The target is a bacterial DUF4258 domain-containing protein.

Target sequence: MSDKAEPLHTIRALIEQKRYRIRIHAVQHMIKEGFTEDDIVSVMQSGRILENYHEEARCLILGYVTTAASSPTPLHVLCDHSNKDAVDIVTPYIPQKPWWRTETKRGRIQ

Starting nanobody (both chains are numbered sequentially, without an antibody scheme): QVQLQESGGGLVQAGGSLRLSCAASGRTDSTIAMGWFRQAPGKEREFVATVILEDNNPVYADFVKGRFTLSRDNAKNMVYLQMNSLKPEDTAVYYCGALRIPDDEYLRGLKWYWGQGTQVTVSS

In silico complex, binder last:
Amino acid sequence: MSDKAEPLHTIRALIEQKRYRIRIHAVQHMIKEGFTEDDIVSVMQSGRILENYHEEARCLILGYVTTAASSPTPLHVLCDHSNKDAVDIVTPYIPQKPWWRTETKRGRIQ
Amino acid sequence: QVQLQESGGGLVQAGGSLRLSCAASGRTDSTIAMGWFRQAPGKEREFVATVILEDNNPVYADFVKGRFTLSRDNAKNMVYLQMNSLKPEDTAVYYCGALRIPDDEYLRGLKWYWGQGTQVTVSS
Repeated sequence: MSDKAEPLHTIRALIEQKRYRIRIHAVQHMIKEGFTEDDIVSVMQSGRILENYHEEARCLILGYVTTAASSPTPLHVLCDHSNKDAVDIVTPYIPQKPWWRTETKRGRIQ
Repeated sequence: QVQLQESGGGLVQAGGSLRLSCAASGRTDSTIAMGWFRQAPGKEREFVATVILEDNNPVYADFVKGRFTLSRDNAKNMVYLQMNSLKPEDTAVYYCGALRIPDDEYLRGLKWYWGQGTQVTVSS
């Protein structure tokens, strides 16, 4: 049986202990796009890995959050888990065209 | 704690200009962003313009479309919003906000602090 460490389990353990850092670039997205730190934490706790970048110790996590419009809104969170003491929230964002055709399918690179 | 005082609001005709000012005092250390939000009656507070103090690169809401300019005076802990080509739909209470982190080693637990707001009314 292949025994590969599931990074999501490690990431969630750190999140539960409040061992995470929100990078400055992430703050710009939060302000402009209207989602909160609690939204990011919710995605990290309950979302799933959409893309895993093994060599950089990064992964893109997909979850859904509730906005003022009350419809679930997809939220992507790029995180860096190379530091065993804390996970970095690198880039959270609401997936949009043209980069994403849907919240799970990439669009054309421009 | 941080205290924010807005000024510069008022009544102006459509097409006119106003300059809003925000003075920050008190606990101003650990502030990572400052900017402006607005709230019209019966609507949610919405983002207008902010700047991350470290990178000094303002970001604007799409509806601004180049009409507003955010600037800073770091020596005085002041943030300004120059509002040009004002429209009746810009009528709102404008709030200065400061985003601070708690006193710890992690960039987490971010909290917004708000001023009392300044009324901007644009007549047609």

All structures here are computed, and each outcome reflects a prediction about the interface rather than a measured affinity.

Trial 1 combines L99G, Y106R and L107H in CDR3 and comes out far behind the starting design, the initial reference, in the prediction. In the reference, L99 grazes target V27 and I31, Y106 rests on target R21 and A86, and L107 makes a backbone hydrogen bond with target I22. The variant has no reliable pose, so its contacts are unknown. An arginine beside target R21 could be repelled, but no swap can be singled out.

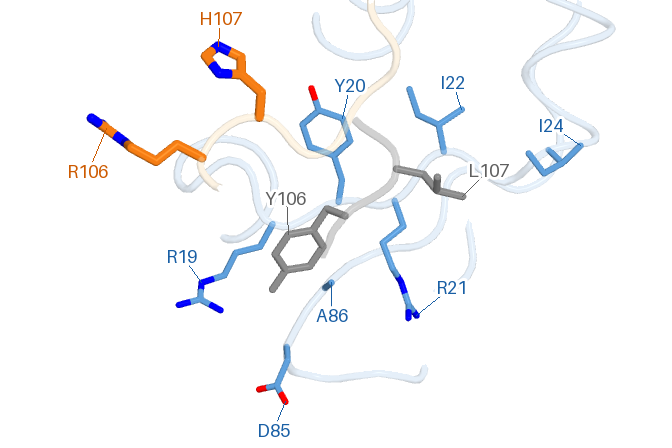
Y106R and L107H, overlaid on the earlier pose near target R21, I22 and A86, with old side chains gray, new ones orange and target residues blue. Throughout, dashed lines are the polar contacts of just the one model drawn; the text counts only contacts that most of the models share.

Trial 2 makes I32G in CDR1, I52T in CDR2 and L99Y in CDR3, and underperforms badly in silico. Originally I32 touches target V27, I52 lies against target I24, V27 and Q28, and L99 sits at the edge of the same helix. The variant cannot be placed with confidence. Removing nonpolar surface while adding a bulky ring nearby may spoil the fit.

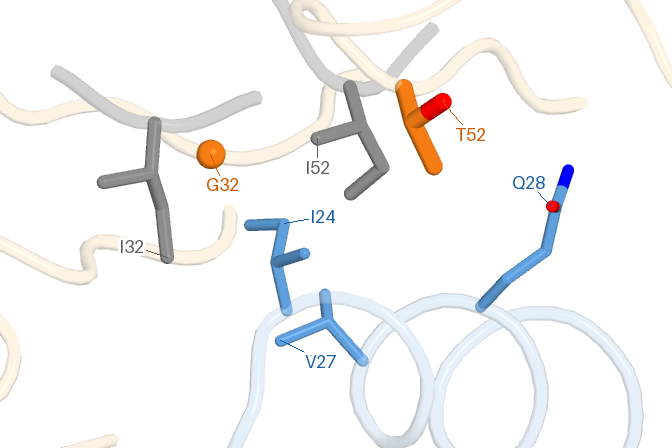
I52T and I32G with target I24, V27 and Q28.

Trial 3 pairs D55N in CDR2 with Y106T and is predicted to strengthen binding, so it becomes the reference. D55's hydrogen bond to target Q28 gives way to a faint contact, and T106 only brushes target Y20 and R21, where the tyrosine lay against R21 and A86. Binder I52 also loses target V27. However, framework D62 gains a salt bridge with target K32, which may outweigh these losses. Neither swap can take the credit alone.

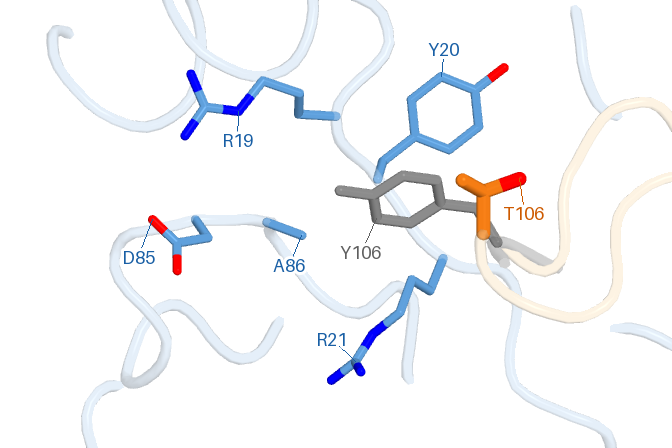
Y106T with target Y20, R21 and A86.

Trial 4, I101S in CDR3, outperforms the reference by a wide margin in silico and is carried forward. Neither residue has a lasting contact with the target, but the surroundings shift. Binder L99 settles on target I31, and T106 meets target R21 and forms a backbone hydrogen bond with I22. Meanwhile, binder I32 loosens from target I24 and V27, and L107 leaves R21. The small, polar serine probably lets the loop adopt a better-fitting shape.

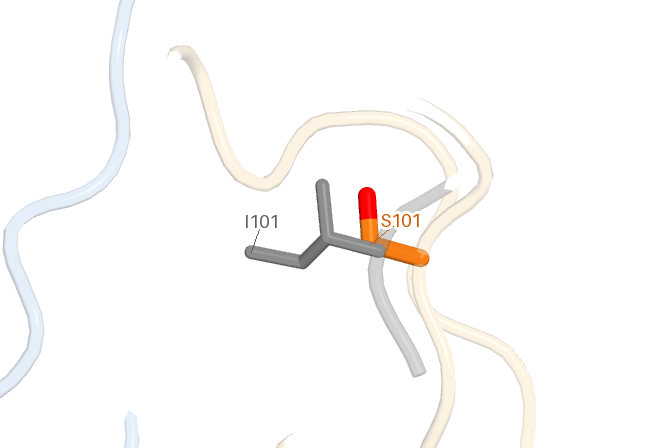
I101S, with no target residue close enough to draw.

Trial 5 introduces A33R in CDR1, V59L in CDR2 and L99Y, a set computed to be strongly unfavorable. In the reference, A33 skims target I31, L99 sits against it, and V59 contacts target K32. No dependable pose emerges for the variant. All three swaps add bulk, and crowding around I31 is a plausible cause.

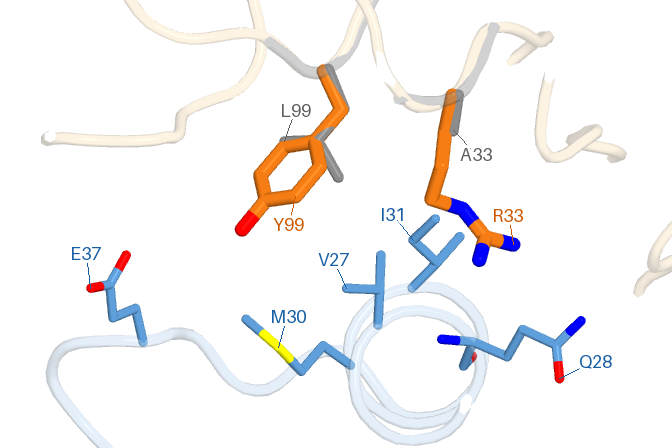
A33R and L99Y, overlaid on the earlier pose near target V27, M30 and I31.

Trial 6, L110F in CDR3, is predicted to weaken binding. Leucine nestles against target M30 while its backbone hydrogen-bonds to target E37. Phenylalanine keeps the M30 contact but loses the bond, which suggests that a rigid ring fits this spot less well.

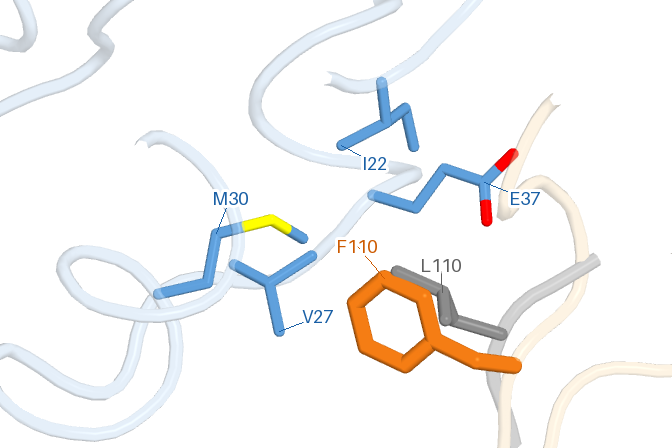
L110F with target I22, V27, M30 and E37.

Trial 7, T106S, comes out level in the prediction, and the reference keeps threonine. Serine preserves both the contact with target R21 and the backbone hydrogen bond with I22, so threonine's methyl group appears dispensable.

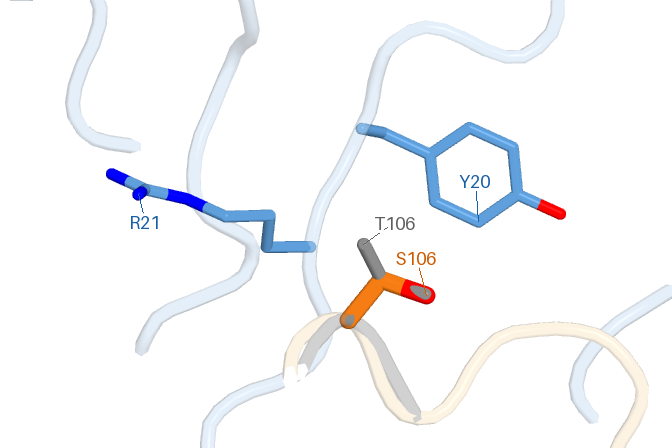
T106S with target Y20 and R21.

Trial 8, L110K, is computed to be highly unfavorable. Lysine retains target M30, reaches V27 and replaces the backbone hydrogen bond to E37 with a salt bridge. That looks attractive, but placing a charge among nonpolar residues costs it contact with water, and the ion pair probably does not repay that cost.

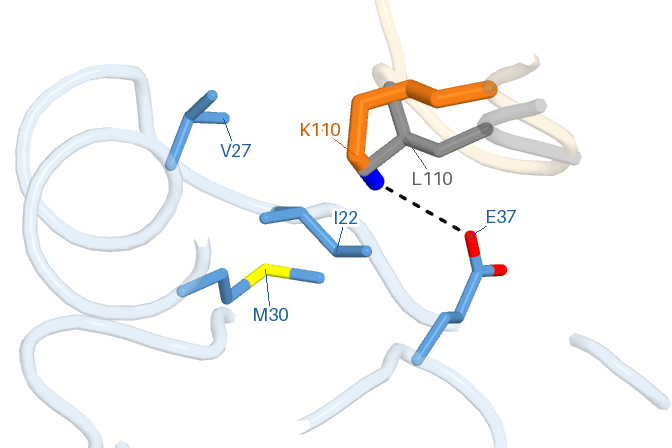
L110K with target V27, M30 and E37.

Trial 9, L110Y, falls far behind the reference in the prediction. Tyrosine keeps the backbone bond to target E37, lies against I22 and V27, and hydrogen-bonds to the I22 backbone. It gives up M30, though, and binder L99 loses target I31. Keeping the E37 bond is evidently not enough. Together, the single swaps at 110 suggest a site suited to leucine's size and nonpolar character.

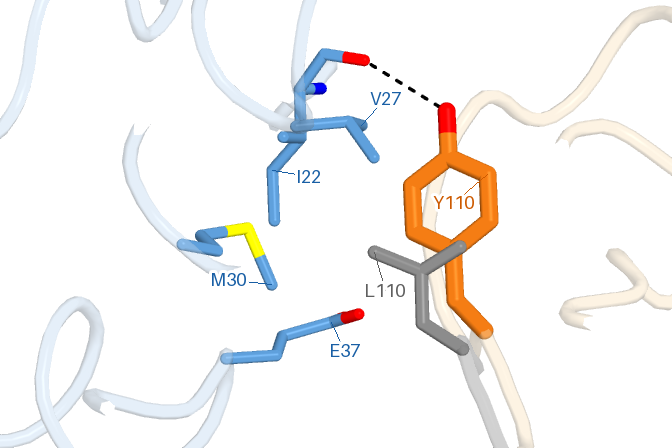
L110Y with target I22, V27, M30 and E37.

Trial 10 changes three CDR3 neighbors, R108Y, G109D and L110I, and is predicted to weaken binding greatly. R108 lies along target K18 and Y20 and hydrogen-bonds to their backbones, whereas tyrosine keeps only the side-on contact with Y20. D109 retains glycine's backbone bond to target E37 but puts a negative charge beside that glutamate. I110 keeps M30 and the E37 bond and adds target I22.

Elsewhere, binder I32 gains target V27 and L107 bonds to the I22 backbone, while binder I52, L99 and T106 lose target I24, I31 and R21, respectively. Charge repulsion and the lost arginine bonds are likely contributors, though neither is isolated.

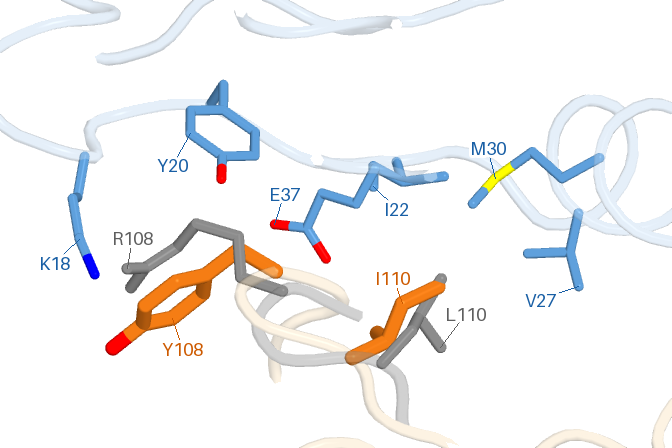
L110I and R108Y with target K18, Y20, I22, M30 and E37.

Trial 11 combines T50A in CDR2 with L107V and underperforms in silico. Alanine still contacts target I31, as threonine does. L107 spans target I22 and I24, but the shorter valine reaches only I22, taking over the backbone bond from T106. Binder I52 also loses I24, while I32 gains target V27. Thinner coverage of I24 may explain the result.

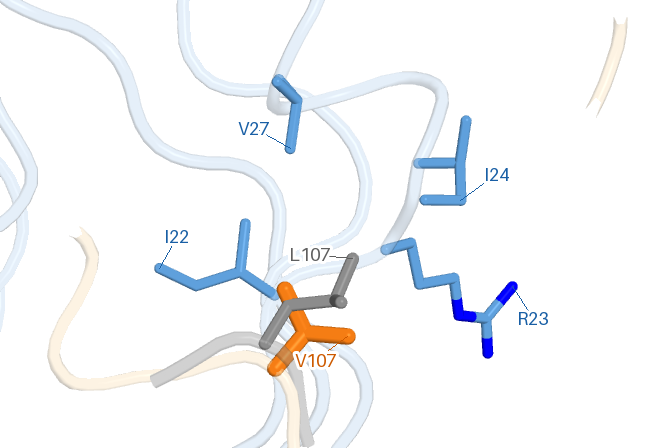
L107V with target I22, I24 and V27.

Trial 12, I52P with R108M, comes out far behind in the prediction. The reference uses I52 to cover target I24 and Q28, and R108 to bond to the backbones of target K18 and Y20. The variant's placement is too uncertain to read contacts from. Proline may distort CDR2, and methionine cannot donate arginine's side-chain hydrogen bonds, so either could be responsible.

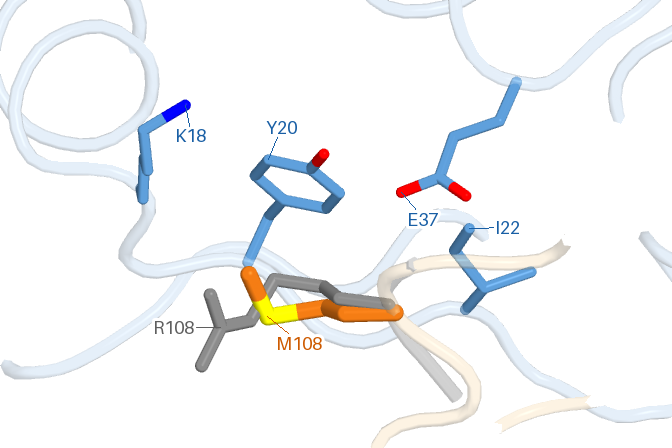
R108M with target K18, Y20 and I22.

Trial 13, T50R, is predicted to weaken binding sharply. Arginine keeps threonine's contact with target I31 and extends to Q28, but the salt bridge between binder D62 and target K32 disappears. A long, charged side chain probably disturbs the close fit along this helix.

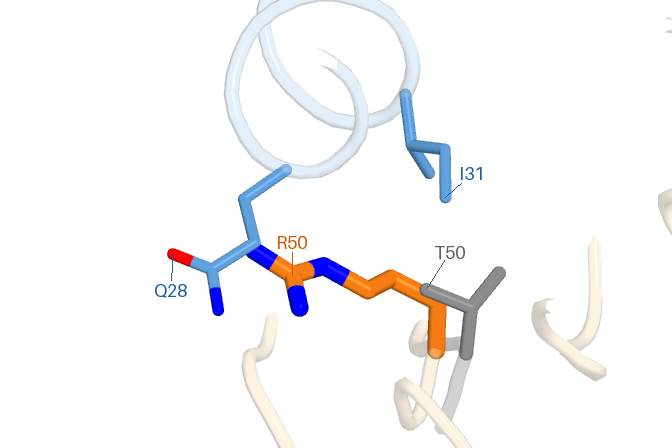
T50R with target Q28 and I31.

Trial 14 pairs I52V with L107F and is computed to be very unfavorable. V52 still meets target I24 and Q28, and F107 still meets target I22 and I24. With the same partners before and after, the contacts do not explain the drop.

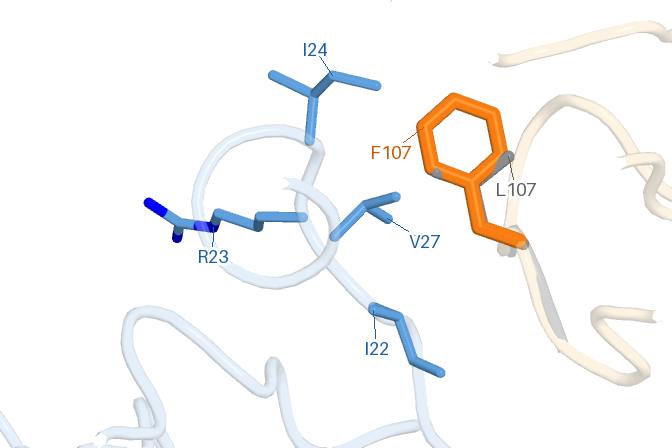
L107F with target I22, I24 and V27.

Trial 15 makes I32V, P58L in CDR2 and D104P in CDR3. It comes out ahead in the prediction and becomes the reference. Valine, like isoleucine, only skims target I24 and V27, and positions 58 and 104 have no stable target contact before or after. Binder N57 gains a hydrogen bond to target Q28. Moving prolines changes backbone flexibility, so the benefit may come from loop shape, but the swaps are not separated.

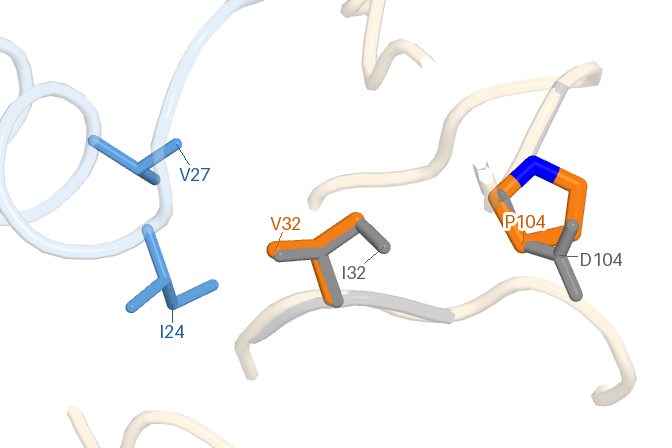
I32V and D104P with target I24 and V27.

Trial 16, T106Y, performs about the same as the reference in silico, so threonine stays. The restored tyrosine likewise rests on target R21 and makes the backbone bond with I22. As with serine, the backbone seems to matter more here than side-chain size.

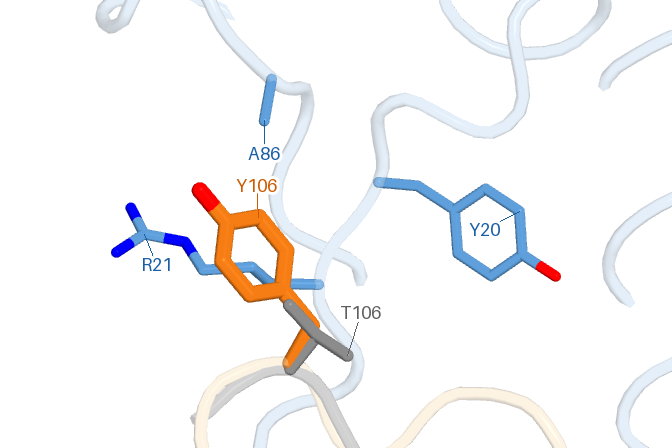
T106Y with target Y20, R21 and A86.

The best design overall is the trial 15 variant, carrying I32V, D55N, P58L, I101S, D104P and Y106T. It has a confidently modeled interface and far outperforms the starting design in silico.

Final sequence: QVQLQESGGGLVQAGGSLRLSCAASGRTDSTVAMGWFRQAPGKEREFVATVILENNNLVYADFVKGRFTLSRDNAKNMVYLQMNSLKPEDTAVYYCGALRSPDPETLRGLKWYWGQGTQVTVSS

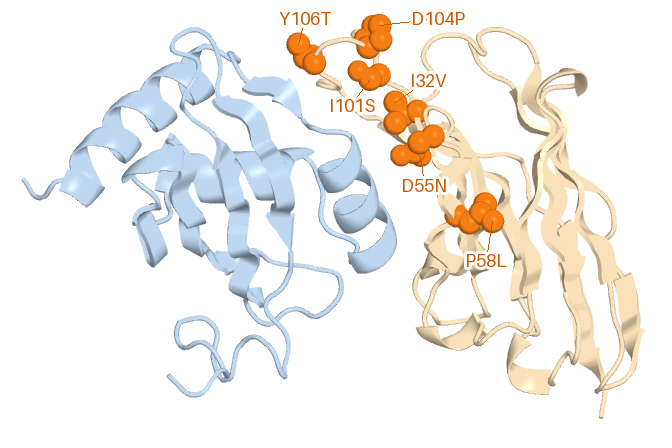
The final complex, with the target pale blue, the binder pale orange and side chains that differ from the start as orange spheres.

The predictions favor a binder that fits closely along the target's helix from I24 to K32 and meets the neighboring strand through its backbone. Binder F47, T50, L99 and W112 gather around target I31, with a compact residue preferred to arginine at 50. Nonpolar I52 and L107 cover target I24, and V59 lies against Q28 and K32. Polar partners complete this face: N57 for target Q28 and acidic D62 for target K32. Framework E44 also touches target A68.

In CDR3, the predictions favor a backbone bond from 106 to target I22, with threonine, serine or tyrosine all tolerated. They retain R108 for the target's K18 backbone and Y20, G109 and L110 for backbone bonds to E37, and leucine at 110 against M30. Residues without direct contacts matter too, most clearly serine at 101.

Rings or lysine at 110 and arginine at 50 are disfavored, even when they add contacts. Weaker evidence, from combined swaps, argues against an acid at 109, extra bulk around target I31, and replacing I52, L107 or R108.